# A nanobody against a family 25 glycosyl hydrolase

A leucine just past two glycines in a loop marks this site on a family 25 glycosyl hydrolase from Negativicutes. All structures here are computed, and every verdict on binding comes from a prediction, not a measurement.

Target: MKGVDISENQSYVDWDALQEEGVEFVIVRAGWGQGHKDEKFEEYANEALNRGFKVGAYWYSYALDTDAARREGEYCREIIDAWGGLLELPVFYDQEDADGWRGRNGINYNQCTDMCDAFADGHGLRAGVYANYDWFTNYLDYNYLKDRYVIWLAQYNSQPDLQCDIWQYSDKEWFGSQKLDADISYMEG

Starting nanobody: EVQLQESGGGLVQAGGSLRLSCAASGSILSINPTGWYRQAPGKQREVVAVISVIDKTFYVDSVKGRFTISRDNAKNTVYLQMNSLKPEDTAVYYCNVQPPAGKRRGEWGKGTLVTVSS

The predicted pose of the binder on its target:
Amino acid sequence: MKGVDISENQSYVDWDALQEEGVEFVIVRAGWGQGHKDEKFEEYANEALNRGFKVGAYWYSYALDTDAARREGEYCREIIDAWGGLLELPVFYDQEDADGWRGRNGINYNQCTDMCDAFADGHGLRAGVYANYDWFTNYLDYNYLKDRYVIWLAQYNSQPDLQCDIWQYSDKEWFGSQKLDADISYMEG
Amino acid sequence: EVQLQESGGGLVQAGGSLRLSCAASGSILSINPTGWYRQAPGKQREVVAVISVIDKTFYVDSVKGRFTISRDNAKNTVYLQMNSLKPEDTAVYYCNVQPPAGKRRGEWGKGTLVTVSS
């Protein structure tokens, strides 16, 4: 099953191109950190539902500990409830540190796996974990997580090197005239 | 273990109305978003209407203005009022709740058949 993941970082989405390319699911950023809502979440999630896509959400973590991760889950749930739609795919916790803020501000790396549990408890919905290969192998307990959560692996390779439910295989795949993060789902529903 | 039971389907002429019910064995309908879905023969299952726990609603464009979703928490029941029915509304209708934490997959009931004759 082919999919994409999107956020307000896209100024627009060519929905007709996604359908023509055989995209079947979309994972939309709901927000990040301590309650920052993605400005495009409702627009993109609603359009995806109207076009018959399966829809999931993700939250970009800025948590330094499990208490912060739980609050992020609670904020994420508030945003989903205020939106009023339904997610057929999980709410994913995006465990990364692309801008280095978490590292510079004293993230407790020993709690990163527990943050996934705390975030899921906070939103109370079907949950998953997004991370790259380095995070799954060095900062997260992959074996613990794969038994409990839908696994969304980012690894831009010819094949995934970890068993995963969703593989983000590119961050620059063409869909019509725009480049998007591209995903493959191995899930049956 | 929550079980969902759809009812209220049947045969109706175009322009008619039906009210579908989704009864739950527990309080899940007041805790997580609940949706009505439909599957026409040879088509994929699609969302029709959603109600959140704060009573915010979503409708796909094809039913907006004709269908109304509502919830009665005291009865643990969600309803779909379908007015101005068209032959293209013919489908098996399912209710489902967004799965709670700890579930990897959702489960689907048998649904209730709605047939709209021209």
């Amino acid at each position: 099953m082919k999919g994409v993941d999107i956020s307000e970082n896209q100024s627009y989405v060519d929905w007709d191109a996604l359908q023509e390319e055989g995209v079947e699911f979309v994972i939309v950023r709901a927000g990040w950190g301590q309650g920052h809502k993605d400005e495009k979440f409702e627009e993109y999630a609603n359009e995806a539902l109207n076009r018959g896509f399966k829809v999931g959400a993700y939250w970009y973590s800025y948590a330094l500990d499990t208490d912060a991760a739980r609050r992020e889950g609670e904020y994420c749930r508030e945003i989903i409830d205020a939106w009023g739609g339904l997610l057929e795919l999980p709410v994913f916790y995006d465990q990364e540190d692309a801008d280095g803020w978490r590292g510079r501000n004293g993230i407790n790396y020993n709690q990163c796996t527990d943050m996934c549990d705390a975030f899921a408890d906070g939103h109370g919905l079907r949950a998953g974990v997004y991370a790259n290969y380095d995070w799954f192998t060095n900062y997260l307990d992959y074996n613990y997580l794969k038994d409990r959560y839908v696994i969304w692996l980012a690894q831009y390779n010819s094949q995934p090197d970890l068993q995963c439910d969703i593989w983000q295989y590119s961050d620059k795949e063409w869909f019509g005239s725009q480049k998007l993060d591209a995903d493959i789902s191995y899930m049956e529903g | 273990e929550v079980q969902l039971q759809e009812s209220g389907g049947g045969l109706v002429q175009a322009g008619g109305s039906l009210r579908l019910s989704c009864a739950a064995s527990g309080s899940i309908l007041s805790i997580n978003p609940t949706g009505w879905y439909r599957q026409a023969p040879g088509k994929q299952r699609e969302v029709v209407a959603v109600i959140s726990v704060i009573d915010k609603t979503f409708y796909v464009d094809s039913v907006k203005g004709r269908f109304t979703i509502s919830r009665d928490n005291a009865k643990n029941t969600v309803y779909l009022q379908m007015n101005s029915l068209k032959p293209e509304d013919t489908a098996v209708y399912y209710c489902n709740v967004q799965p709670p934490a700890g579930k990897r997959r959702g489960e689907w009931g048998k649904g209730t058949l709605v047939t709209v004759s021209s």

Numbering is sequential along each chain, not by antibody convention. Each variant makes swaps in the baseline, the best nanobody so far, and is compared with it.

## The binding loops around target L86 and L125

What does Q to W at position 98 do? This CDR3 glutamine packs against target L86, L87 and L125 and hydrogen-bonds to the L87 backbone.

Result: The swap is strongly disfavored by the calculation. No reliable pose emerges; tryptophan is probably too bulky to preserve that fit.

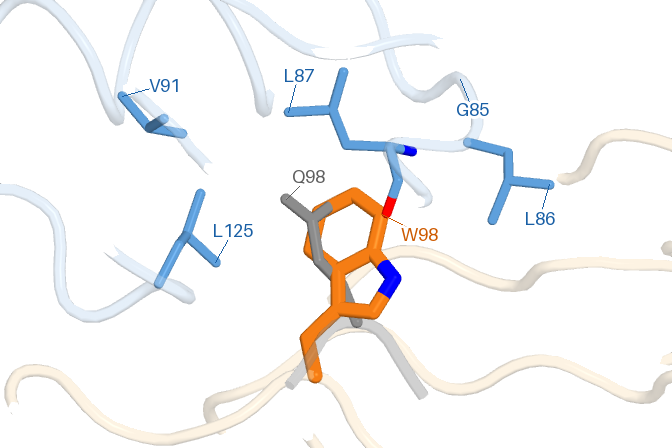
Q to W at position 98 near target L86, L87 and L125, with the old side chain gray, the new one orange and target residues blue. The close-ups each come from a single predicted structure, whose polar contacts are dashed; the discussion ignores those that don't recur across predictions.

What about T to D at position 34 with R to W at position 105? In CDR1, T34 grazes target L86; in CDR3, R105 grazes target R126 and E188.

Result: The pair is predicted to be highly damaging. Its placement is uncertain, and neither swap can be singled out.

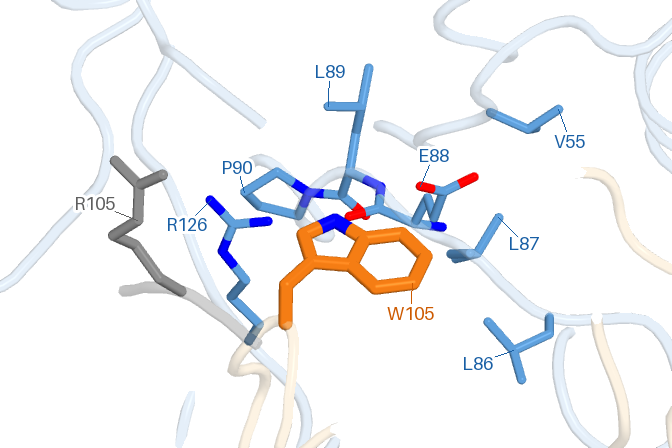
R to W at position 105, overlaid on the earlier pose, near target L86, E88 and R126.

How does N to W at position 32 fare? This CDR1 asparagine hydrogen-bonds to target R77 and rests against L125.

Result: The prediction is severely deleterious, with no dependable pose. A large ring presumably cannot replace a compact polar group here.

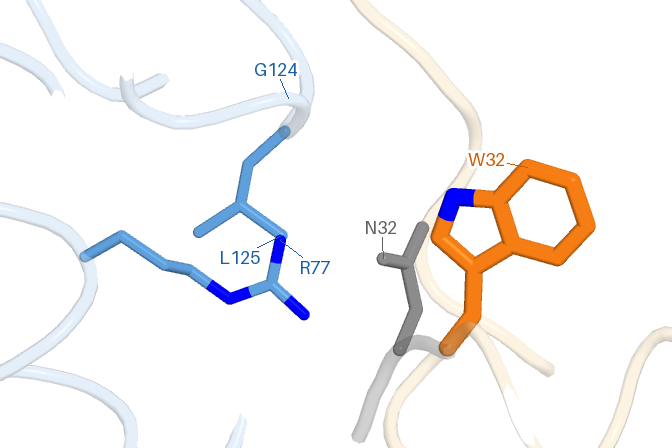
N to W at position 32 near target R77, G124 and L125.

What follows from V to W at position 53 plus A to Q at position 101? CDR2's V53 leans on target D81, while CDR3's A101 packs against target G124 and makes backbone hydrogen bonds with G124 and L125.

Result: Together they are computed to be very unfavorable. No convincing complex forms, and either larger side chain could be crowding the interface.

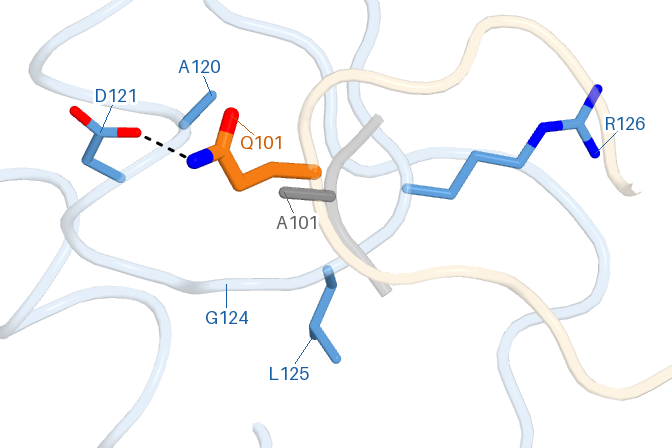
A to Q at position 101 near target A120, G124 and L125.

## CDR2 and the target's helices

What does F to L at position 58 do? The CDR2 ring lies against target N46 and L49.

Result: The calculation strongly disfavors it and cannot place the binder reliably. Leucine is still hydrophobic, so the ring's broad, flat shape probably matters.

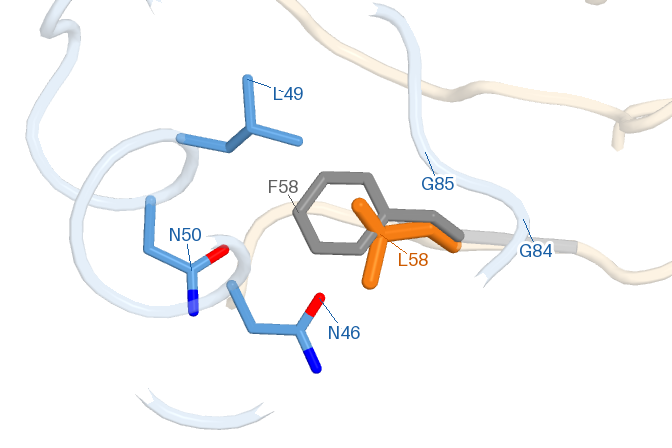
F to L at position 58 near target N46, L49 and N50.

How does V to Q at position 53 fare alone? The valine packs against target D81.

Result: The swap is predicted to be deleterious. Glutamine hydrogen-bonds to D81, but binder S52 loses its bond to that residue's backbone, I54 its packing there, and N32 its packing on target L125. The new bond apparently does not repay these losses.

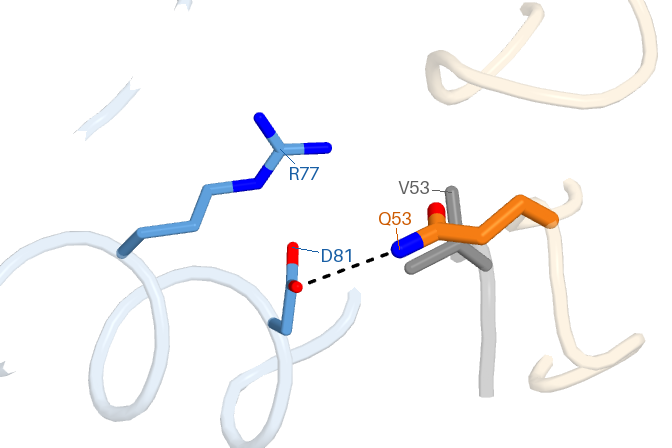
V to Q at position 53 near target R77 and D81.

What about S to N at position 52 with K to Y at position 103? CDR2's S52 touches target D81 and hydrogen-bonds to its backbone; CDR3's K103 only brushes target R126.

Result: The pair is predicted to be beneficial and becomes the baseline. N52 keeps the backbone bond, and Y103 still only brushes R126. Binder K56 gains packing on target A82 and W83, while N32 and V53 lose theirs on target L125 and D81. CDR2 may sit better, but neither swap can claim the credit alone.

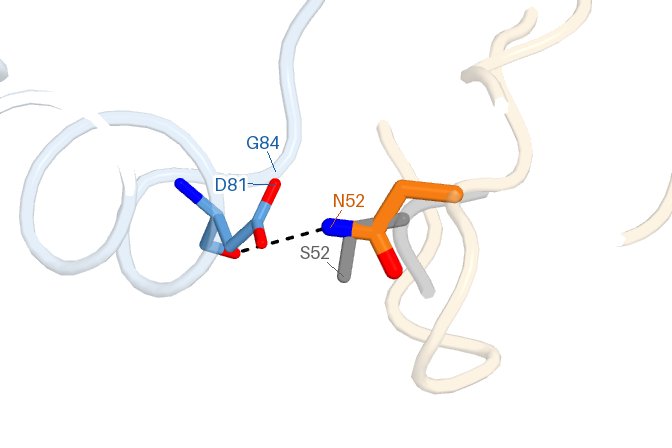
S to N at position 52 near target D81 and G84.

## CDR3 and the edges of the site

What does G to I at position 102 do? This CDR3 glycine has no lasting contact with the target.

Result: The swap is computed to be unfavorable. Isoleucine finds no partner either, and neighboring A101 loses its backbone bond and packing with target G124. Glycine may permit a turn that a branched residue resists.

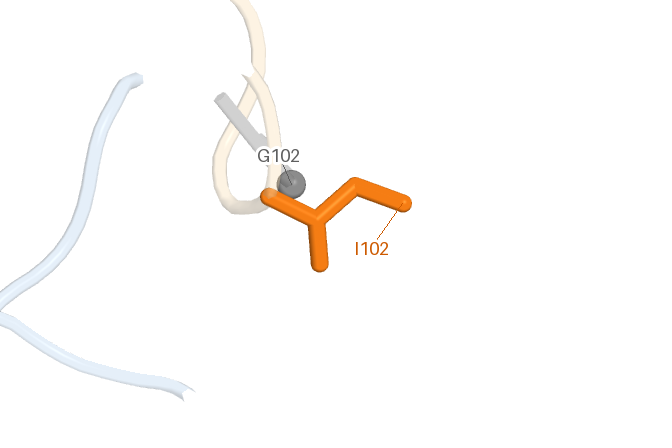
G to I at position 102, with no target residue close enough to draw.

How does P to D at position 99 fare? The proline packs against target R126, and their backbones share a hydrogen bond.

Result: It is predicted to be highly damaging. Aspartate hardly reaches R126 despite their opposite charges. Binder P100 gains packing on target L125, but A101 lets go of target G124 and R104 loses its backbone bond to R126. Proline's rigidity probably keeps CDR3 aligned.

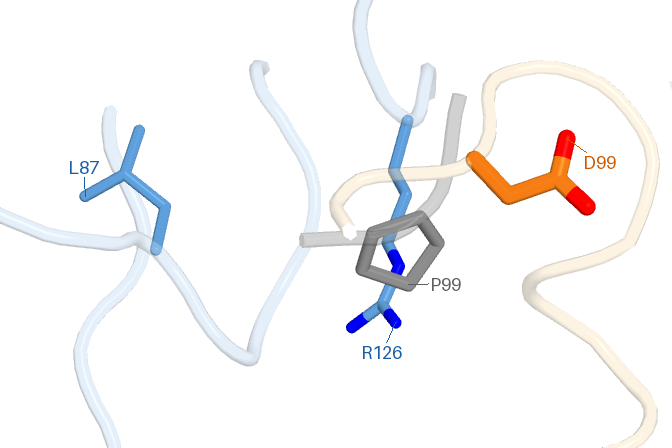
P to D at position 99 near target L87 and R126.

What about T to V at position 34? The threonine grazes target L86.

Result: The swap is predicted to be neutral, and the baseline stays. Valine, similar in shape, makes the same glancing contact, suggesting that the hydroxyl contributes little.

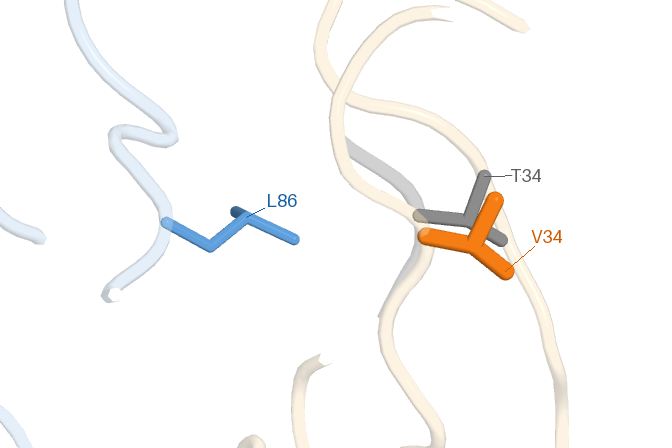
T to V at position 34 near target L86.

What follows from F to Y at position 58 plus A to P at position 101? F58 lies against target N46 and L49; A101 has packing and a backbone bond with target G124.

Result: The combination is heavily disfavored by the calculation, leaving no trustworthy pose. Proline lacks a backbone NH to donate and tyrosine adds a hydroxyl to accommodate, so either could be responsible.

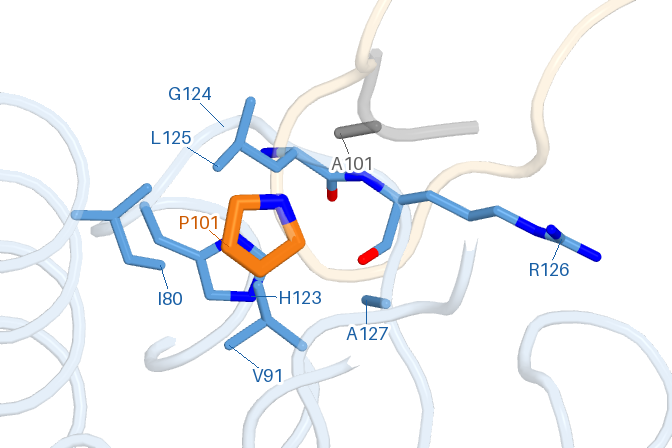
A to P at position 101, overlaid on the earlier pose, near target G124, L125 and R126.

## CDR1 and CDR2 from target R77 to L86

What does V to G at position 50 do? This CDR2 valine packs against target G85 and L86.

Result: The swap is predicted to be advantageous and joins the baseline. Glycine only skims L86, and binder Q98 loses its packing on target L125. However, binder N32 now hydrogen-bonds to target R77 and the G124 backbone and rests against L125. Removing bulk may let the binder settle differently, seating CDR1 better.

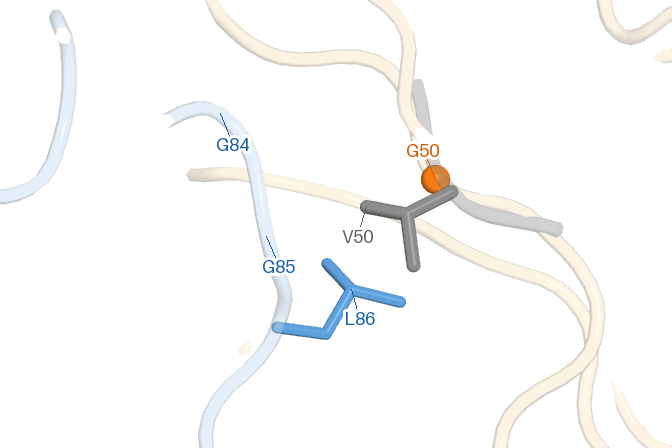
V to G at position 50 near target G84, G85 and L86.

How does N to F at position 32 fare? The asparagine holds those contacts with target R77, G124 and L125.

Result: It is computed to be very unfavorable. Phenylalanine makes no steady contact, binder I31 loses its backbone bond to R77, and Q98 stops packing on target L86. The ring cannot supply the amide's hydrogen bonds and probably fits poorly.

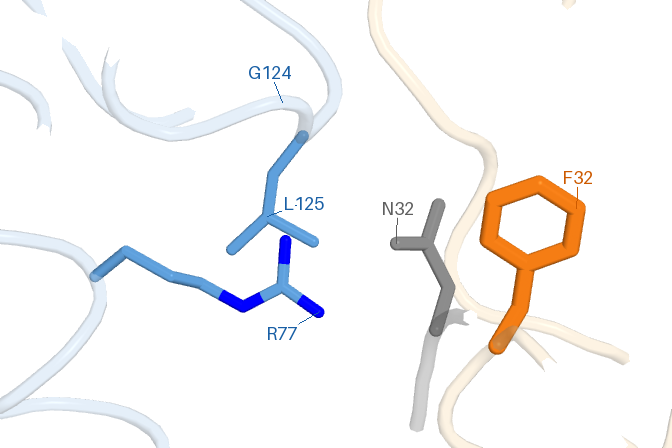
N to F at position 32 near target R77, G124 and L125.

And N to R at position 32, replacing the same link to target R77, G124 and L125?

Result: The calculation disfavors it. Arginine finds no stable partner. Binder P33, G102 and Y103 gain contacts with target L125, A127 and R126 respectively, but R104 loses bonds to target R126 and K146. Arginine may be repelled by R77, though excess size is what all the replacements tried here share.

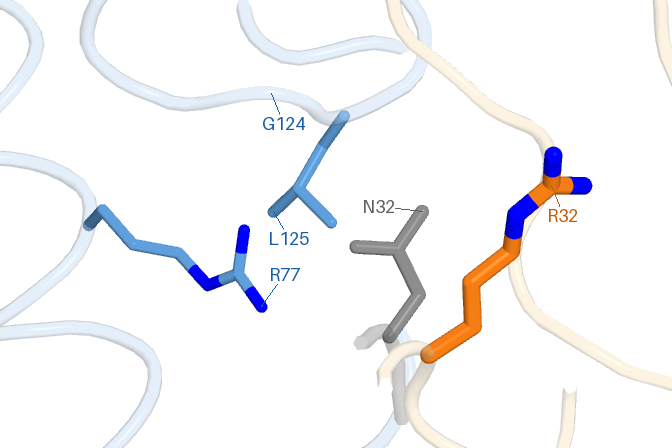
N to R at position 32 near target R77, G124 and L125.

What does N to D at position 52 do? The asparagine hydrogen-bonds to the backbone of target D81.

Result: The prediction is strongly deleterious. The bond disappears and only a faint contact remains. Aspartate cannot donate to a backbone carbonyl, and D81 likely repels its charge.

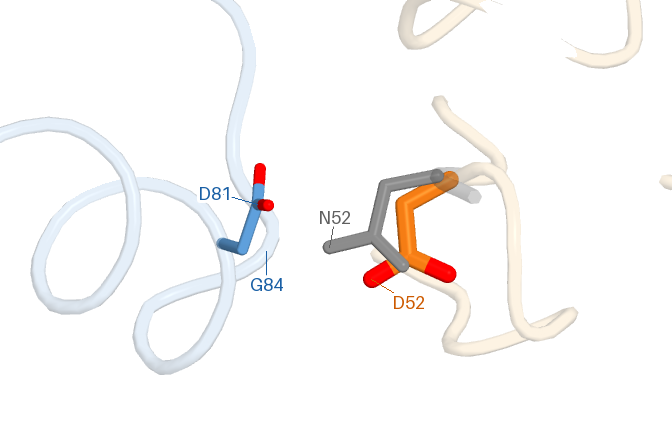
N to D at position 52 near target D81 and G84.

What about N to Y at position 52, starting from that same bond to target D81?

Result: This swap is predicted to be severely damaging. Tyrosine packs against target D81 and G84 and bonds to the G85 backbone, while binder R104 gains a bond to target Y149. Yet the D81 bond is gone, binder N32 loses target R77 and L125, and Y37 loses target L86. The ring probably displaces the binder.

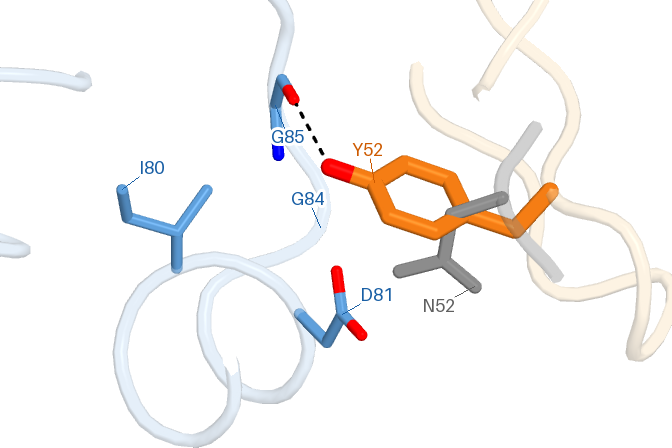
N to Y at position 52 near target D81, G84 and G85.

## The whole interface

The best design carries V to G at position 50, S to N at position 52 and K to Y at position 103. The calculation strongly favors it over the start and places it confidently.

Final nanobody: EVQLQESGGGLVQAGGSLRLSCAASGSILSINPTGWYRQAPGKQREVVAGINVIDKTFYVDSVKGRFTISRDNAKNTVYLQMNSLKPEDTAVYYCNVQPPAGYRRGEWGKGTLVTVSS

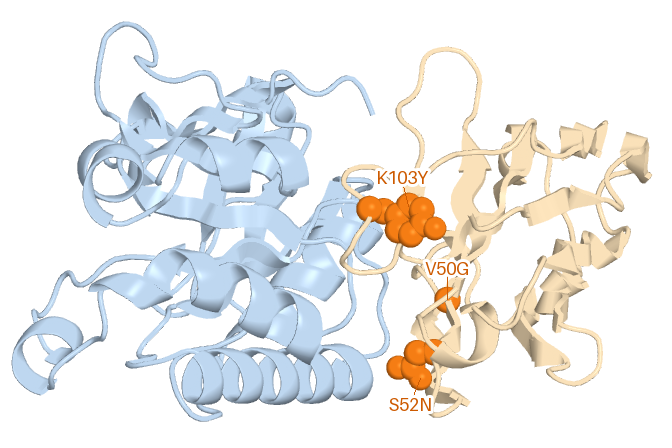
The final complex, with the target pale blue, the binder pale orange and side chains that differ from the start as orange spheres.

The predictions favor compact, uncharged hydrogen-bonding side chains at binder positions 32 and 52: asparagine facing target R77 and G124, and asparagine facing the D81 backbone. They favor glycine over valine at 50, leaving room beside target L86, which binder Y37, V47 and Q98 contact. Glutamine at 98 also bonds to the target L87 backbone, and phenylalanine at 58 covers target L49 and G85.

In CDR3, the modelled interface relies on backbone bonds from P99 and A101 to target R126 and L125, probably helped by flexible G102. Position 34 accepts threonine or valine.

The predictions argue against large side chains at 32, 52 and 98, negative charge at 52 and 99, glutamine at 53, leucine at 58 and isoleucine at 102. Above all, they disfavor gaining a local contact at the cost of those around it.